Client: This site mixes acidic side chains with exposed hydrophobic ones, so a binder has to cover nonpolar surface without stranding charges. The target is a DUF1797 domain-containing protein from an unclassified Lactobacillus.

Target sequence: MKSELEGIIKRLIAMQDGSGDIKSRHFEKDGKDLAKVTYDEDNKIFQVDEIVSGESYKFDNIDLVAIEIYDILGA

Starting nanobody: QVQLQESGGGLVQAGGSLRLSCAASGRTSSLRTMGWFRKAPGKEREFVAAIYLRIGFTYYADSVKGRFAFSRDNAKNTVYLQMNSLKPEDTAVYYCVARPAGGGNVYNEEDYKYWGQGTQVTVSS

The two are predicted to dock like this:
């Protein structure tokens, strides 16, 4: 996998840290906001909101979150 | 609006190989993920493998890692599951599945909108 996916995973890991105030993170491409990710520390669940579709999905696996974001960004 | 047609099932001896195929037809341009689930007698349906069609990422259940391999032919809207080193416990009806844009964990069967009718794989000792 390329460095793009590594960057996504690192940002997701930072959300899991639990020490920061960052509860959500936006992912964009070409200046367009495409995805919002939130992390529920109590339940260990990521939620991905796909901005264009308006749909939301929940994940218990950080690798699958990263792949979903990568897919949304069209890389 | 999407139809899935499995093929390649059959009877094989333990240690042998089979290659399953799943051809998608209809409005396939909206599909983002395809995969396989299997149902063995007396067991709940379980996830086997999935592929993200646009980026080529594959994900496997632990029980089949290293033995099963996904591939695809996008020109034919067809995915393949190569099953090697087959064991009697791989005996099941294998269902091809697909889902359109967006979804949660690939192993969540409730997220798959399209299901094939299934193909029987039987592994004898």

How do they meet?

Consultant: All structures and binding effects here are computed, not measured. Numbering runs sequentially along each chain, without an antibody scheme. Binder Arg32 forms salt bridges with target Glu50, Glu68 and Asp71. CDR2 lies against the target helix from Leu64 to Asp71, and CDR3 reaches target Phe59, Asp60 and Leu64. Each variant is built from and compared with the reference, the best design so far.

Client: What happens with Tyr52 to Met and Ile55 to Gln in CDR2, plus Asn105 to Leu in CDR3?

Consultant: Predicted binding is far weaker. In the reference, binder Tyr52 and Ile55 rest on the helix, while Tyr52 and Asn105 hydrogen-bond to target Glu68 and Asp60, respectively. Met and Leu side chains cannot donate those bonds, which may matter, but the variant has no reliable pose to inspect.

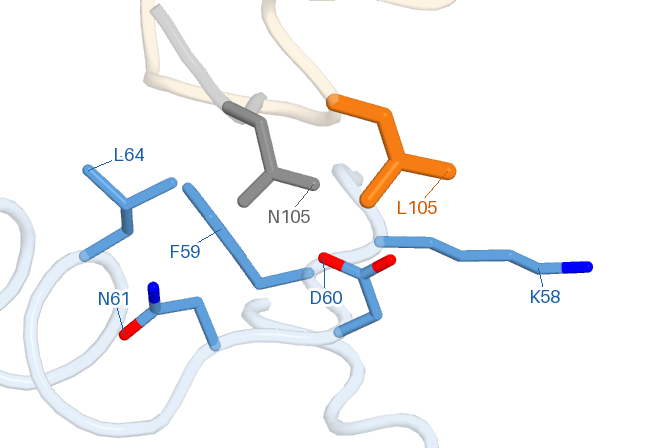
Asn105 to Leu, with the old side chain gray, the new one orange, and target residues including Phe59, Asp60 and Leu64 blue. Each close-up shows one of several predicted models, with close polar atoms joined by dashes; a bond that most other predictions lack is treated as absent in the text.

Client: And Ser29 to Asp and Thr33 to Gly in CDR1, with Arg99 to Met in CDR3?

Consultant: That ranks far worse. Contacts explain little: only binder Arg99 even grazes the target, at Glu68, and the variant's placement is uncertain. A more negative binder may suit this acidic site poorly.

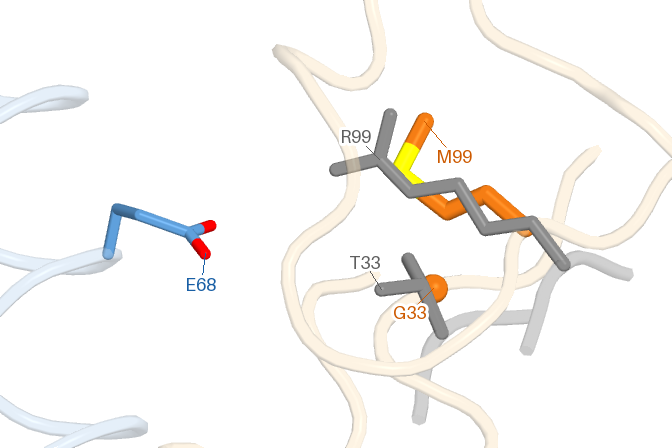
Arg99 to Met and Thr33 to Gly, with target Glu68.

Client: What about Arg32 to Thr with Gly103 to His?

Consultant: The calculation strongly disfavors it and finds no dependable pose. Short, neutral Thr cannot replace the three salt bridges of binder Arg32. That is a likely cause, though His103 in CDR3 may contribute.

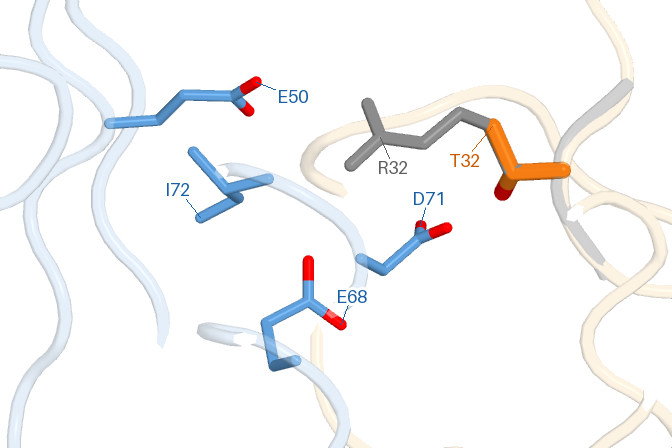
Arg32 to Thr, overlaid on the reference pose, with target Glu50, Glu68 and Asp71.

Client: Thr33 to Arg with Arg99 to Pro?

Consultant: This pair is expected to enhance affinity, and both substitutions enter the reference. Neither new residue holds a steady target contact, so the benefit looks indirect, perhaps through loop shape. Binder Asn105 gains hydrogen bonds to the backbone of target Lys58 and Asp60. Binder Tyr52 adds packing against target Glu68, while binder Ile55 loses target Asp71.

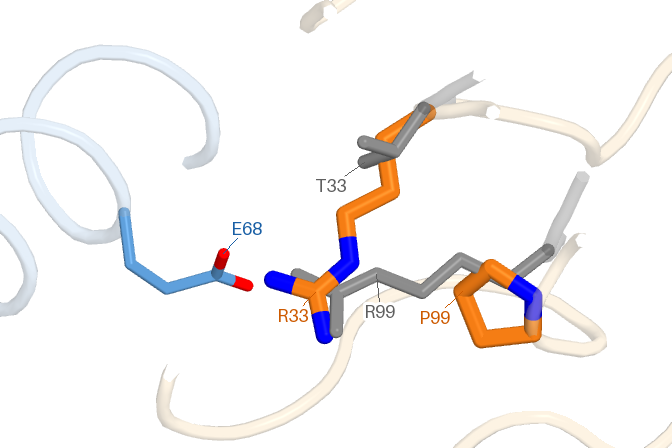
Arg99 to Pro and Thr33 to Arg, with target Glu68.

Client: How about Arg32 to Leu, Gly102 to Val and Gly104 to His?

Consultant: The predicted effect is strongly negative, with no clear binding mode. Leu removes the charge facing three target carboxylates. Both CDR3 glycines lie by target Tyr57, with Gly102 bonding to it through the backbone, so added bulk could also interfere.

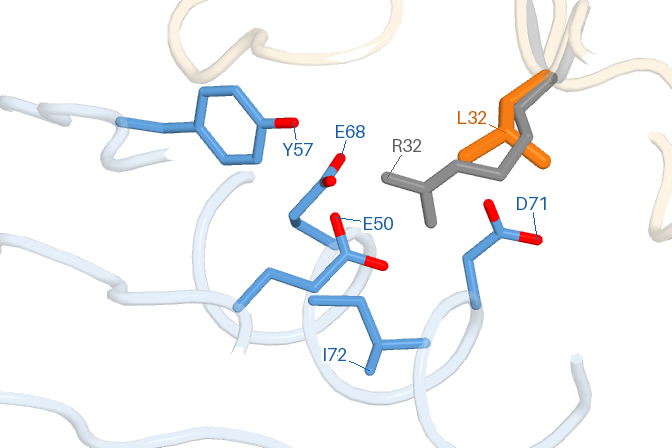
Arg32 to Leu, overlaid on the reference pose, with target Glu50, Glu68 and Asp71.

Client: Pro99 back to Arg, with Gly104 to Leu?

Consultant: It ranks far worse and cannot be placed reliably. Binder Pro99 has no steady contact to lose, and Gly104 only brushes the target strand from Tyr57 to Phe59. Altered loop conformation is plausible, since proline and glycine both have unusual backbone preferences.

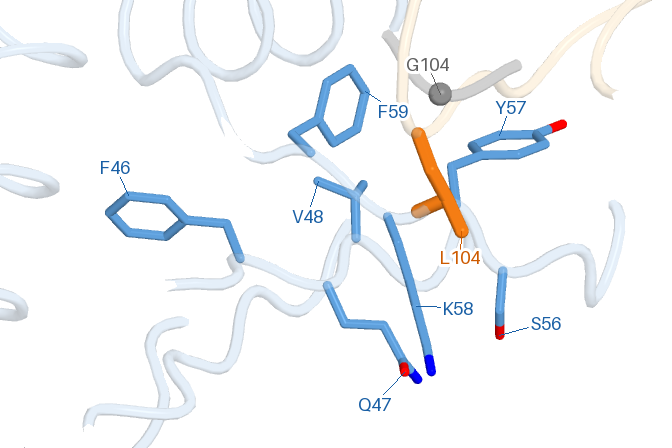
Gly104 to Leu, overlaid on the reference pose, with target Tyr57, Lys58 and Phe59.

Client: In CDR2, what do Arg54 to Leu and Phe57 to Asn do?

Consultant: They are expected to reduce affinity sharply. Binder Arg54 holds target Asp71 by a salt bridge and a hydrogen bond to its backbone, while binder Phe57 covers target Ile67. The new pose is unresolved, but losing both charge and aromatic surface probably hurts.

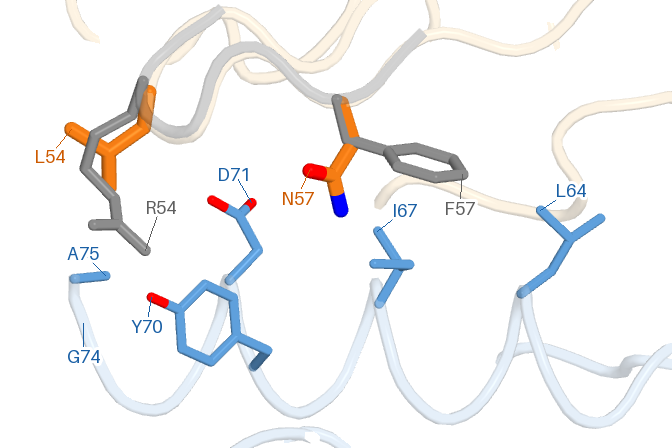
Arg54 to Leu and Phe57 to Asn, overlaid on the reference pose, with target Ile67 and Asp71.

Client: Gly104 to Leu with Asn105 to Ser?

Consultant: Predicted binding is much weaker, without a trustworthy pose. Binder Asn105 hydrogen-bonds to target Lys58 and Asp60 and lies against Phe59 and Leu64. Ser may be too short to maintain that network, or Leu104 may distort the loop.

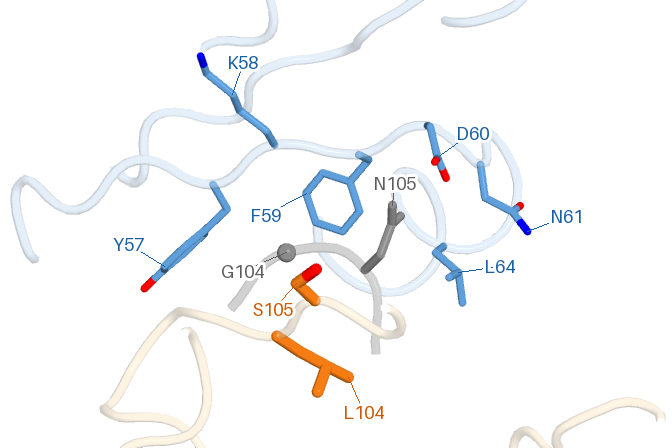
Asn105 to Ser and Gly104 to Leu, overlaid on the reference pose, with target Lys58, Phe59 and Asp60.

Client: Within CDR3, Ala101 to Pro, Gly104 to Pro and Tyr112 to Val?

Consultant: The calculation favors this variant, which becomes the reference. None of the three new residues steadily touches the target, but the pose shifts. Binder Arg33 gains a salt bridge to target Glu68, and binder Arg32 and Pro99 settle against target Ile72 and Tyr57, respectively. In exchange, binder Gly102 loses its bond to Tyr57, and Asn105 releases target Lys58 and Phe59. The prolines may stiffen the loop usefully, though no substitution is isolated.

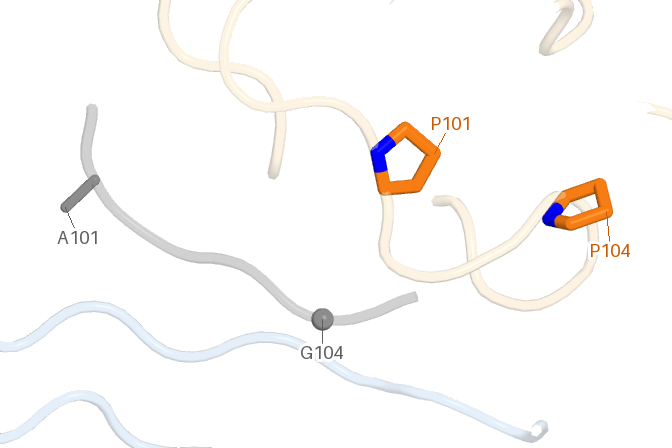
Gly104 to Pro and Ala101 to Pro, with the old binder overlaid on the new pose and no target residue close enough to draw.

Client: Gly103 to Tyr with Pro104 to Leu?

Consultant: This ranks worse, despite new contacts. Binder Tyr103 covers target Leu64 and makes a backbone hydrogen bond with Asp60. Binder Leu104 lies on target Lys58, Phe59 and Asp60, but binder Val106 loses those same partners, suggesting an unprofitable trade.

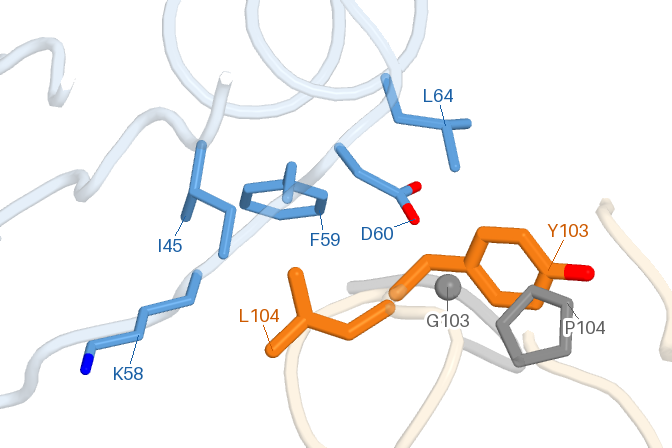
Gly103 to Tyr and Pro104 to Leu, with target Lys58, Phe59, Asp60 and Leu64.

Client: What of Arg32 to Tyr, Tyr59 to Arg and Pro99 to Arg?

Consultant: A large loss of affinity is predicted, and no convincing pose emerges. Tyr cannot form the salt bridges of binder Arg32. The new arginines also put charge where binder Tyr59 and Pro99 meet target Leu64 and Tyr57, so placement of charge seems to matter more than its total.

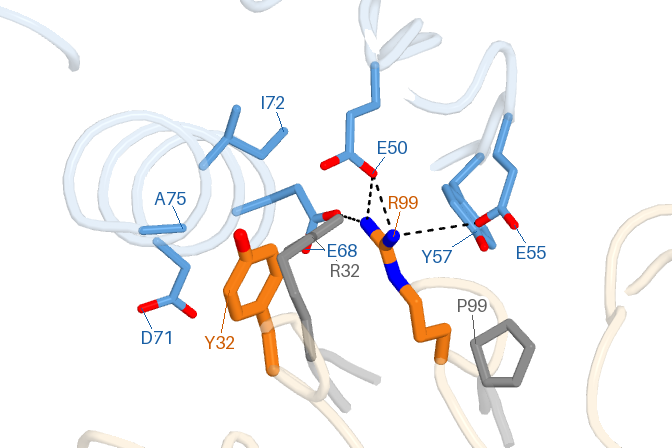
Arg32 to Tyr and Pro99 to Arg, with target Glu50, Glu55, Tyr57, Glu68 and Asp71.

Client: Pro99 to Arg with Pro104 to Leu?

Consultant: It is heavily disfavored by the calculation. Binder residue 99 exchanges packing on target Tyr57 for a salt bridge with Glu55, while Leu104 merely skims target Phe59 and Glu68. The added ion pair apparently cannot make up for replacing two prolines.

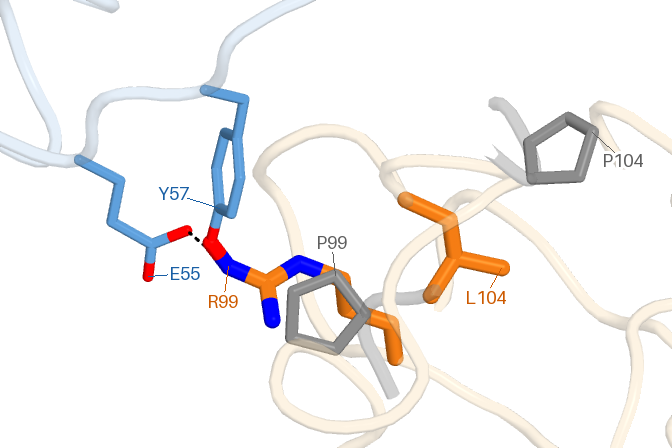
Pro99 to Arg and Pro104 to Leu, with target Glu55 and Tyr57.

Client: Arg33 to Ala, Pro99 to Glu and Pro104 to Gly?

Consultant: Predicted binding falls steeply, leaving the pose uncertain. Ala cannot keep the salt bridge to target Glu68, Glu brings negative charge toward an acidic surface, and Gly probably loosens CDR3. Any of these could contribute.

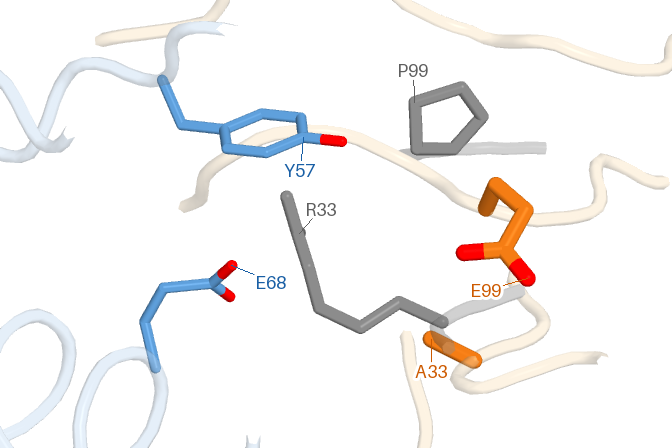
Arg33 to Ala and Pro99 to Glu, with target Tyr57 and Glu68.

Client: Thr58 to Ala in CDR2, with Gly103 to Tyr?

Consultant: That ranks far below the reference, with no settled pose. Binder Thr58 has no steady contact and Gly103 only grazes target Leu64, so contacts do not explain it. Both variants carrying Tyr103 lose, although neither tests it alone.

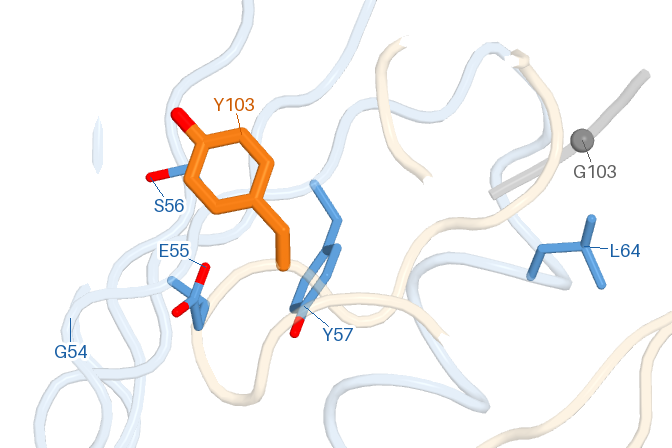
Gly103 to Tyr, overlaid on the reference pose, with target Glu55, Tyr57 and Leu64.

Client: Arg33 to Ile with Val106 to Trp?

Consultant: The predicted effect is large and negative. Binder Ile33 scarcely reaches target Glu68, and that salt bridge is gone. Trp106 keeps target Ile45 and Lys58 but loses Phe59 and Asp60, suggesting a poorer fit than compact Val. A new contact between binder Arg54 and target Ala75 does not compensate.

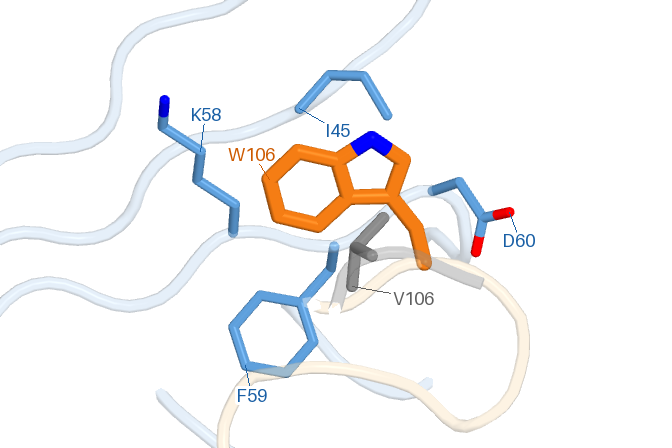
Val106 to Trp, with target Ile45, Lys58, Phe59 and Asp60.

Client: Arg32 to Tyr, Arg54 to Tyr and Gly102 to Ala?

Consultant: These are expected to reduce affinity greatly, and the pose is unreliable. Both binder arginines that pair with target Asp71 become neutral. That probably matters more than Ala102, which replaces a glycine with only glancing contacts.

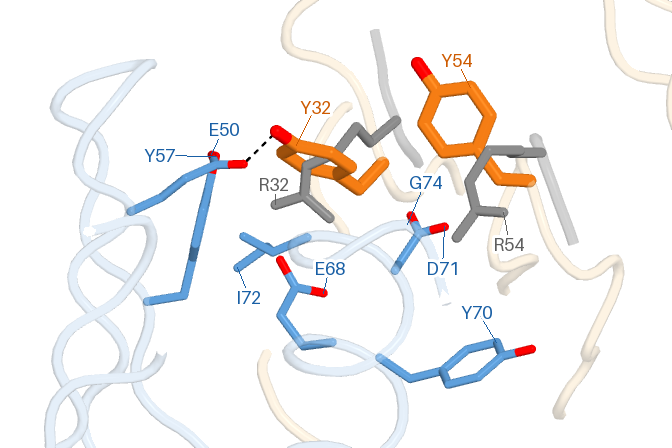
Arg32 to Tyr and Arg54 to Tyr, with target Glu50, Glu68 and Asp71.

Client: Which design is best overall?

Consultant: The one carrying Thr33 to Arg, Arg99 to Pro, Ala101 to Pro, Gly104 to Pro and Tyr112 to Val. It ranks far better than the start, with a confidently predicted interface.

Final sequence: QVQLQESGGGLVQAGGSLRLSCAASGRTSSLRRMGWFRKAPGKEREFVAAIYLRIGFTYYADSVKGRFAFSRDNAKNTVYLQMNSLKPEDTAVYYCVAPPPGGPNVYNEEDVKYWGQGTQVTVSS

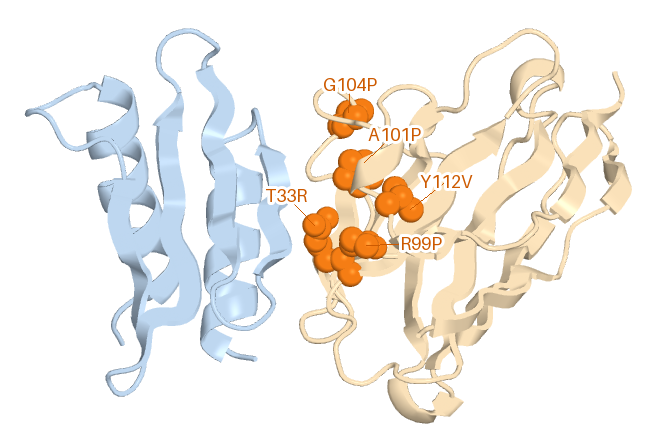
The final complex, with the target pale blue, the binder pale orange and side chains that differ from the start as orange spheres.

Client: So what does this target want from a binder?

Consultant: The predictions favor well-placed positive charge: binder Arg32, Arg33 and Arg54 against target Glu50, Glu68 and Asp71, with binder Lys113 also pairing with target Glu55. They favor keeping aromatic and hydrophobic cover on the helix, from binder Tyr52, Ile55, Phe57 and Tyr59. In CDR3 they prefer a proline-rich loop, with Pro99 on target Tyr57 and compact Val106 on target Ile45 and Lys58 to Asp60.

They disfavor variants that neutralize those arginines, replace Pro99 or Pro104, or put bulky side chains at binder positions 102 to 104 or 106. Because the substitutions come in groups, these preferences are firmer for the combinations than for any single residue.